# Refining a minibinder against a Butyrivibrio Hpt domain-containing protein

The starting design is a 73-residue minibinder that lays two helices against an Hpt domain-containing protein from an unclassified Butyrivibrio.

Target sequence: MDSKKIVALREWGADTESAIKRMVGDEKFYLDLVDSFLSNNDWRDLCLKIEKKQYKDAFVISHRIKGSCADLSLTPLFTAMCELTDDLRNDEIRPTLETNLKIAGKLRDRLIETLN

Starting design: MSRELRRELDEALARLERYVEHGREELVEFFAREFYGDSGLSPEEQRRSGERLFEEQGAHLAELLEELFARRR

Here is the predicted structure of the unmutated complex.
Amino acid sequence: MDSKKIVALREWGADTESAIKRMVGDEKFYLDLVDSFLSNNDWRDLCLKIEKKQYKDAFVISHRIKGSCADLSLTPLFTAMCELTDDLRNDEIRPTLETNLKIAGKLRDRLIETLN
Amino acid sequence: MSRELRRELDEALARLERYVEHGREELVEFFAREFYGDSGLSPEEQRRSGERLFEEQGAHLAELLEELFARRR
């Protein structure tokens, strides 16, 4: 029964209706993609690159996570990733980087928790 | 991978192909604006970059699906 997870995603703030419409009504496919996104190593790798001050690599990963959020209509996290990606753009590291990383991380953690 | 899981993965990849076809119009314009709107590129170049990003994200999603189903063995 996947409707419970769709409700949880919507309550978290995802625009599930828009994403599923683009996927021709396929809820299971949408949920598989969300699961794939949350279980991959991109977030961990992003955090590591920032910790090691490898900001060009961090930008590439941040940009990819932002794209995945757009594909899945994970709107709150997409918005946070916009700010984080801007913090890393052109190796011009903004002073808000650590704060925006924490904001995005907390949103991602809440999403993981609500889908468990 | 079991025969059932391989069949499910093949179905998921086919659904991804349909997503790329049906999602293109909406997301290419969104990607062009949100990723390249402040880039200094011309509007046409922004759209082309948005198209390229949409295609690259589709390939990435395919990799994620393959990894997910490989883990479910």
């Amino acid at each position: 029964m996947d409707s419970k997870k769709i409700v949880a995603l919507r309550e978290w703030g995802a625009d599930t209706e828009s994403a599923i419409k683009r996927m021709v009504g396929d809820e299971k496919f949408y949920l598989d993609l969300v699961d794939s996104f949350l279980s991959n190593n991109d977030w961990r790798d992003l955090c590591l690159k920032i910790e090691k001050k490898q900001y060009k690599d961090a930008f590439v990963i941040s940009h990819r996570i932002k794209g995945s959020c757009a594909d899945l209509s994970l709107t709150p996290l997409f918005t946070a990733m916009c700010e984080l990606t801007d913090d890393l753009r052109n190796d011009e590291i903004r002073p808000t980087l650590e704060t925006n990383l924490k904001i995005a991380g907390k949103l991602r953690d809440r999403l993981i928790e609500t889908l468990n | 991978m079991s025969r059932e899981l391989r069949r499910e993965l093949d179905e998921a990849l086919a659904r991804l192909e349909r997503y790329v076809e049906h999602g293109r119009e909406e997301l290419v314009e969104f990607f062009a604006r949100e990723f390249y709107g402040d880039s200094g590129l011309s509007p046409e170049e922004q759209r082309r970059s948005g198209e390229r990003l949409f295609e690259e994200q589709g390939a990435h999603l395919a990799e994620l699906l393959e990894e997910l189903f490989a883990r479910r063995r």

All structures and outcomes here come from computational prediction, with nothing measured.

On the binder's first helix, L16 rests on target F29, Y19 hydrogen-bonds to target D71, and F30, F31 and F35 cover the surface around target A70 and F78. On the second, Q57 hydrogen-bonds to target S68, while L61, L64, L65 and L68 line the target helix bearing D32, L33 and S36. Each variant is built from and compared with the working design, the best one so far.

## L65E

L65E is likely a major setback. Binder L65 lies against target D32 and L33, whereas the glutamate variant cannot be placed with confidence. A negative charge probably sits poorly between an aspartate and a hydrophobic leucine. L65 stays.

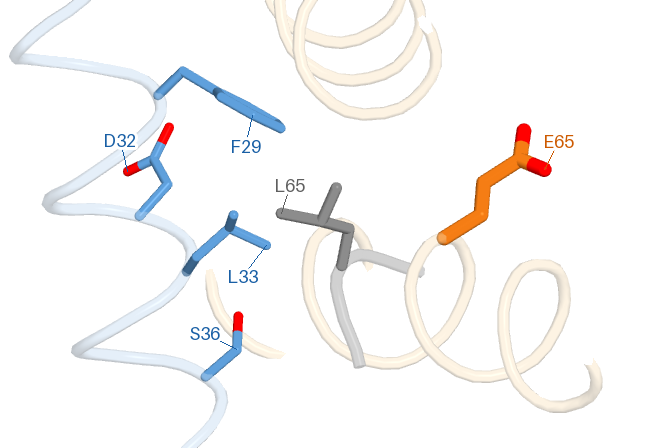
L65E overlaid on the earlier design's pose, with the old side chain gray, the new one orange, and target F29, D32, L33 and S36 blue. Throughout, dashed lines are the polar contacts of just the one model drawn; the discussion ignores those that don't recur across predictions.

## Y19M

Under Y19M, predicted binding is far worse. Binder Y19 leans on target R22 and M23 while hydrogen-bonding to D71. No reliable pose emerges with methionine, which has neither the ring nor the hydroxyl, so either loss could matter. Y19 stays.

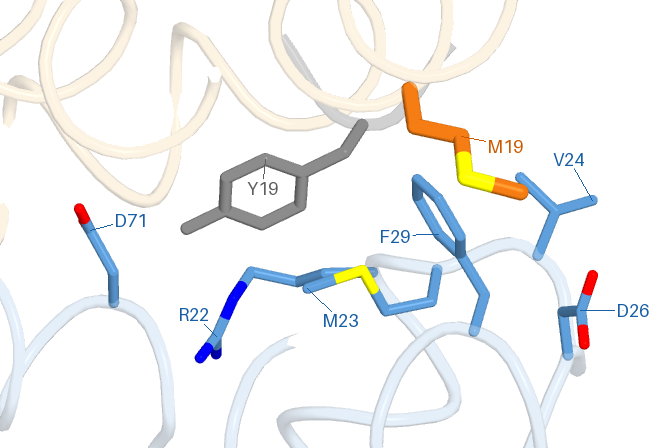
Y19M with target R22, M23, V24, D26, F29 and D71.

## L16F+H60Y

With L16F+H60Y, the binder is predicted to bind more weakly than the working design. Binder L16 touches target F29, and binder H60 touches target R64. The variant's placement is uncertain, and this comparison cannot separate the mutations. Neither is kept.

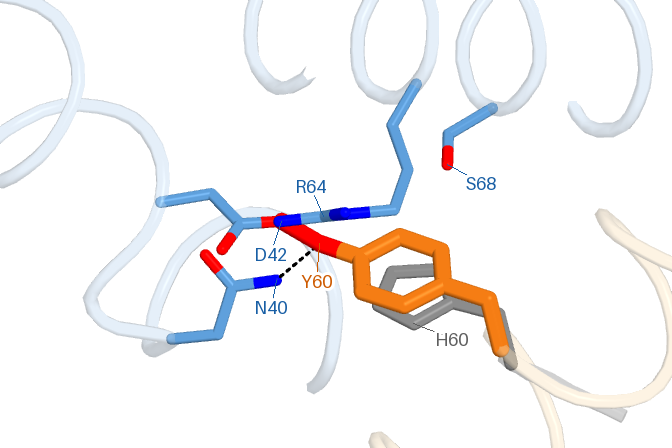
H60Y with target N40, D42, R64 and S68.

## H22F

With H22F, binding drops sharply, per the model. Binder H22 sits against V24 in a target loop. Phenylalanine might seem a natural partner for valine, but it yields no dependable pose, and the original contact does not explain the loss. H22 stays.

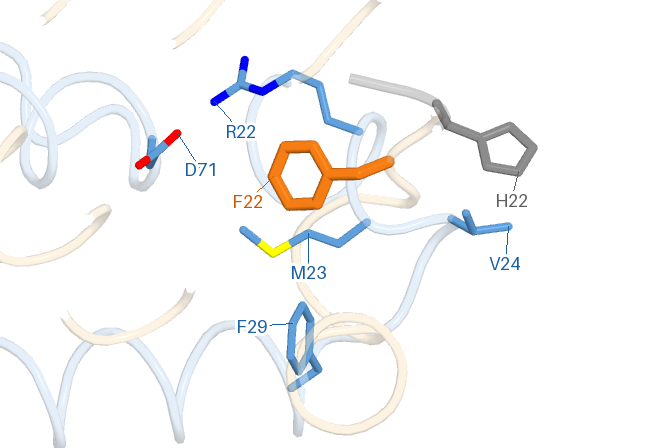
H22F overlaid on the earlier design's pose, with target R22, M23, V24, F29 and D71.

## Q57K

Q57K pushes predicted binding steeply downward. Binder Q57 lies over target G67 and hydrogen-bonds to S68. The variant's pose is unresolved, but a longer, charged side chain that cannot accept hydrogen bonds plausibly fits this close approach badly. Q57 stays.

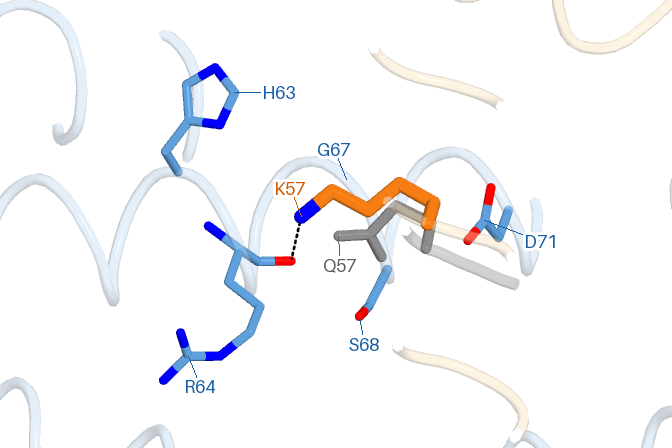
Q57K with target H63, R64, G67, S68 and D71.

## L27G+L65F

Were the binder to take on L27G+L65F, the expected result would be a large loss of binding. Binder L27 meets target R22, and binder L65 meets target D32 and L33; the new contacts cannot be assigned reliably. Glycine may loosen the helix, phenylalanine may crowd the interface, or both. The pair is dropped.

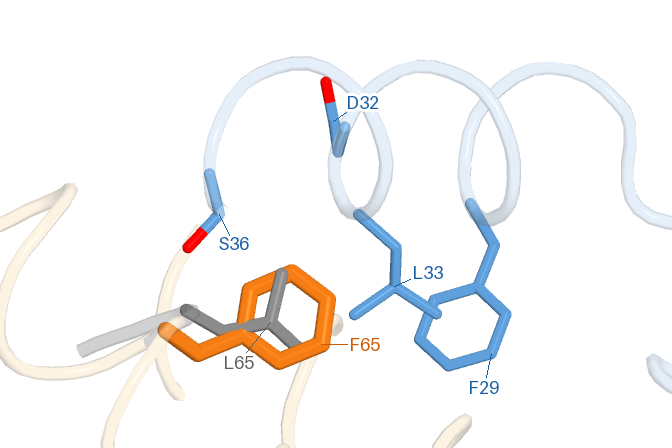
L65F with target F29, D32, L33 and S36.

## L68S

L68S is likely a large improvement. Binder L68 presses against target D32 and S36, both polar. Serine gives up the aspartate contact but stays against target S36 and hydrogen-bonds to it, suggesting that a small polar group suits this patch better.

Elsewhere, binder Y19 gains a hydrogen bond to the backbone of target D71, and binder L27 reaches that same residue. The backbone of binder L64 loses its bond to target S36. L68S enters the working design.

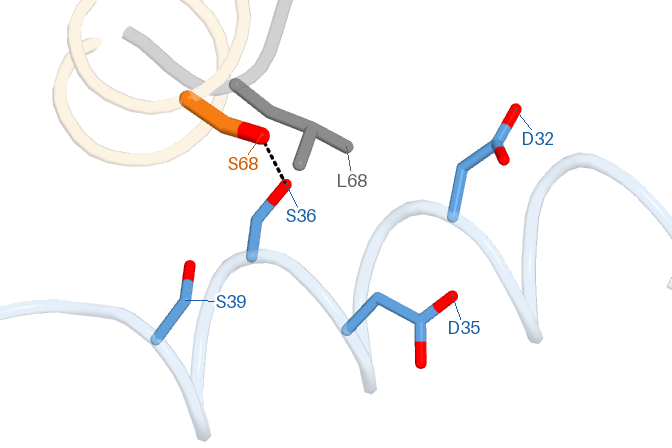
L68S with target D32, D35, S36 and S39.

## L16I

Under L16I, modelled binding is worse. Isoleucine still touches target F29, though branching nearer the backbone may shift the fit. Binder Q57 gains a hydrogen bond to target D71, but binder L27 leaves that aspartate, and binder H60 loses a hydrogen bond to target D42. L16 stays.

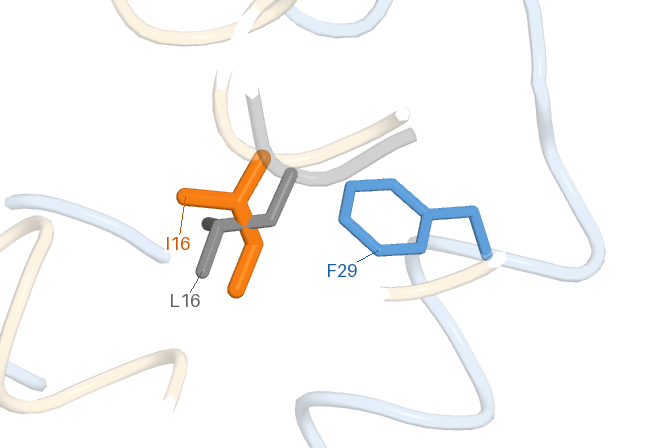
L16I with target F29.

## R15G

With R15G, the binder is predicted to bind far more strongly than the working design. Binder R15 forms a salt bridge with target D26 and rests on F29; glycine loses the bridge and only grazes the ring.

Binder L27 moves from target D71 to A70, binder L65 gains contact with target D32, and binder Y19 loses its bond to the target D71 backbone. The helices may settle better without the arginine, though these contacts do not clearly explain the gain. R15G is carried forward.

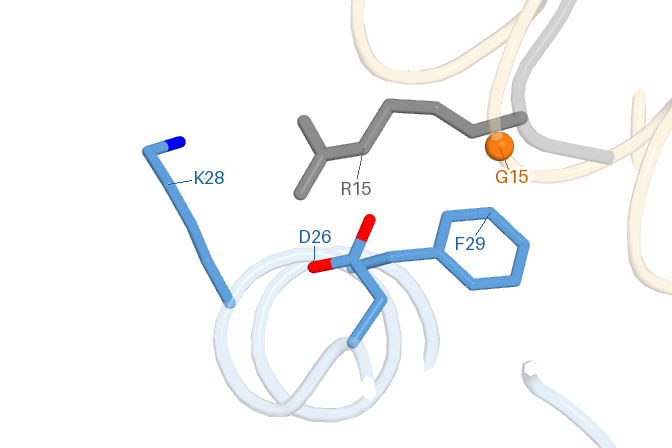
R15G with target D26, K28 and F29.

## L27N+L65F

With L27N+L65F, computed binding falls steeply. At binder position 27, asparagine trades packing against target R22 and A70 for a hydrogen bond to R22, and binder E26 loses its salt bridge to that arginine. Binder F65 keeps the contacts with target D32 and L33 and adds F29 and S36.

Both L65F variants fare badly, but both also remove a hydrophobic side chain at binder position 27, so the cause remains open. Neither mutation is kept.

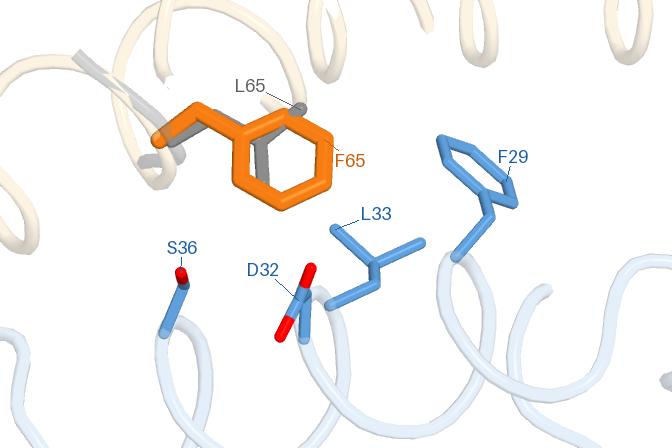
L65F with target F29, D32, L33 and S36.

## L27M+L64I

L27M+L64I pushes predicted binding upward. Binder M27 preserves the contacts with target R22 and A70, while binder I64 keeps target F37 and N40 and adds S36. Binder Q57 gains a hydrogen bond to the backbone of target R64, and binder L65 leaves target D32. Reshaping these hydrophobic side chains may improve the fit, and the pair is carried forward together.

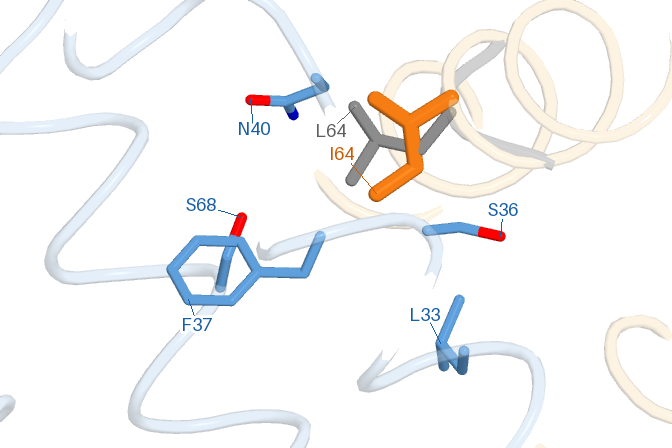
L64I with target L33, S36, F37, N40 and S68.

## L16W

Were the binder to take on L16W, the model would expect a severe loss of binding. Tryptophan lies against target F29 as leucine does, and binder Q57 adds packing against target R64. These contacts do not account for the drop, though the large ring may be hard to accommodate. L16 stays.

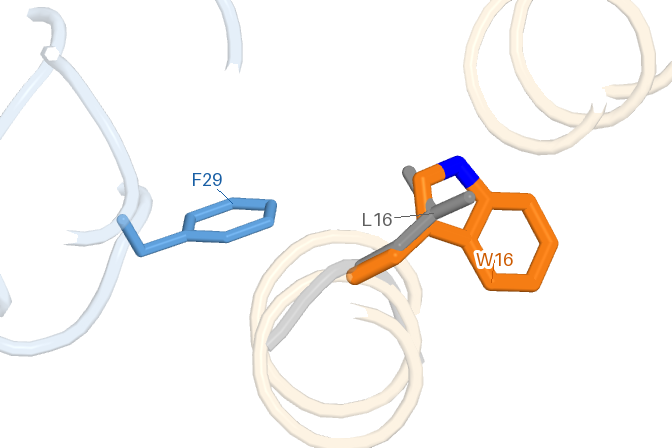
L16W with target F29.

## I64M

I64M is likely a wash. Methionine touches target S36, F37 and N40 just as isoleucine does, suggesting that this site does not require a branched side chain. The working design keeps I64.

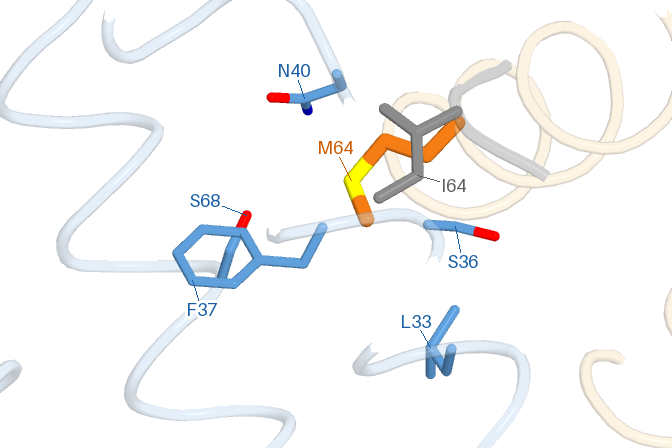
I64M with target L33, S36, F37, N40 and S68.

## E34A+I64L

Under E34A+I64L, predicted binding is essentially unaffected. Binder E34 rests on target F78, whereas alanine only brushes target K66 and F78. Binder L64 retains target F37 and N40 but loses S36. Restoring leucine at no apparent cost hints that L27M drives the earlier gain, although E34A could mask a difference. Neither mutation is adopted.

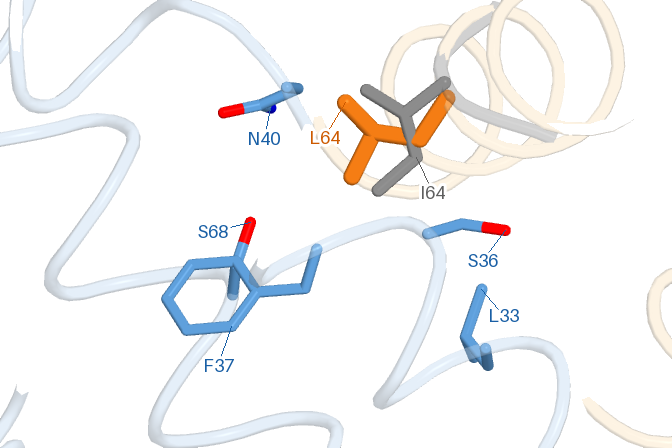
I64L with target L33, S36, F37, N40 and S68.

## I64V

With I64V, binding holds roughly steady, per the model. The shorter valine still meets target S36 and N40 but no longer reaches F37, so that contact appears dispensable. I64 stays.

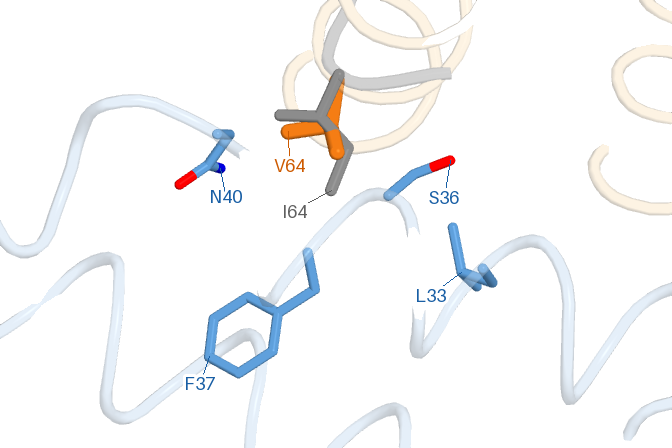
I64V with target L33, S36, F37 and N40.

## R18K+E34K

R18K+E34K pushes computed binding sharply downward. Binder R18 forms a salt bridge with target D26, and binder E34 touches target F78; the variant has no trustworthy placement. Lysine may bridge less well than arginine, or the reversed charge at binder position 34 may repel nearby target K66. Both mutations are dropped.

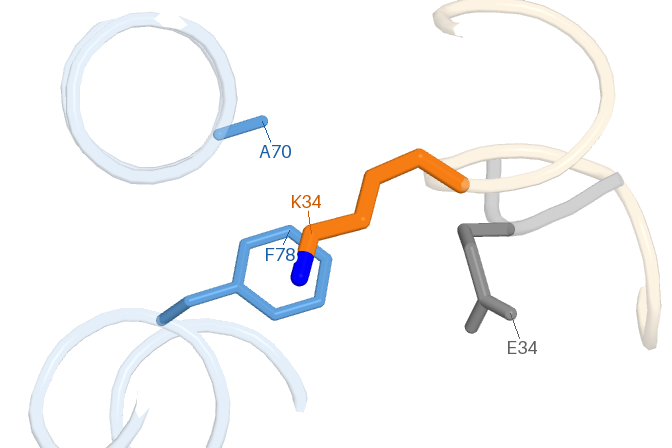
E34K overlaid on the earlier design's pose, with target A70 and F78.

## H60Y

Were the binder to take on H60Y alone, the predicted result would be little or no change in binding. Like histidine, tyrosine hydrogen-bonds to target D42 and lies against R64. It adds packing against target D42 and a hydrogen bond to N40, without evident benefit. This points toward L16F as the liability in L16F+H60Y, although the surrounding design has since changed. H60 stays.

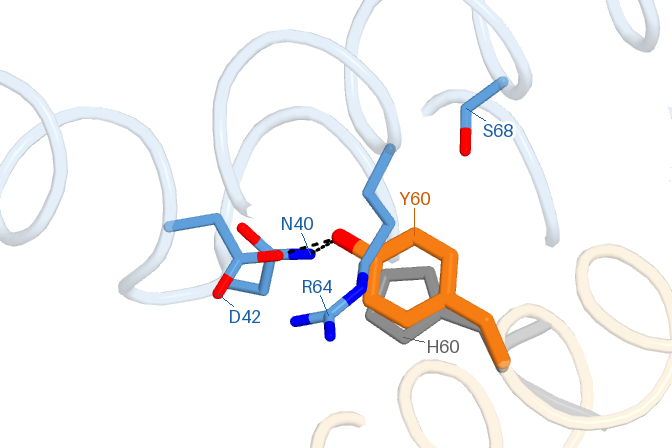
H60Y with target N40, D42, R64 and S68.

## The final design

The best design overall carries R15G+L27M+L64I+L68S. Its interface is confidently modelled, and its predicted binding is far better than that of the start.

Final sequence: MSRELRRELDEALAGLERYVEHGREEMVEFFAREFYGDSGLSPEEQRRSGERLFEEQGAHLAEILEESFARRR

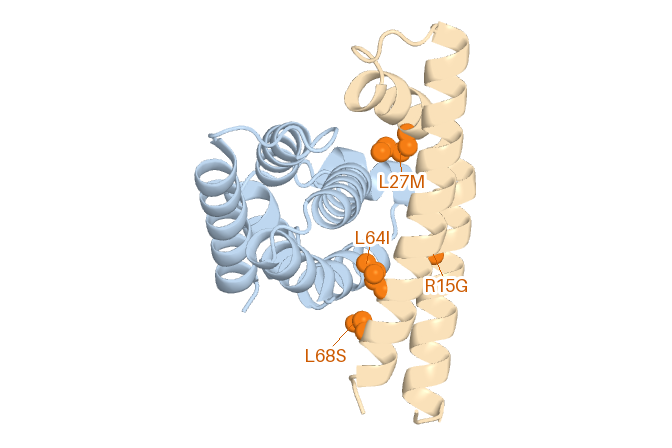
The final complex, with the target pale blue, the binder pale orange, and side chains that differ from the start as orange spheres.

## What this target wants from a binder

On the binder's first helix, the predictions favor leucine at 16 against target F29, tyrosine at 19 bonding to target D71, and histidine at 22 beside target V24. A hydrophobic side chain such as methionine appears to suit position 27, against target R22 and A70. Binder R18 and E26 supply salt bridges, while F30, F31 and F35 provide aromatic packing that no variant tests.

On the second helix, they favor glutamine at 57 bonding to target S68, leucine at 65 against target L33, and a small polar serine at 68 bonding to target S36. Binder position 60 accepts histidine or tyrosine, and 64 tolerates several medium-sized hydrophobic residues.

The predictions argue against isoleucine or large rings at binder position 16, methionine at 19, phenylalanine at 22, lysine at 57 and glutamate at 65. They also disfavor R18K+E34K, and L65F paired with glycine or asparagine at 27. More contact is not always preferred: at binder position 15, they favor glycine over a salt-bridging arginine.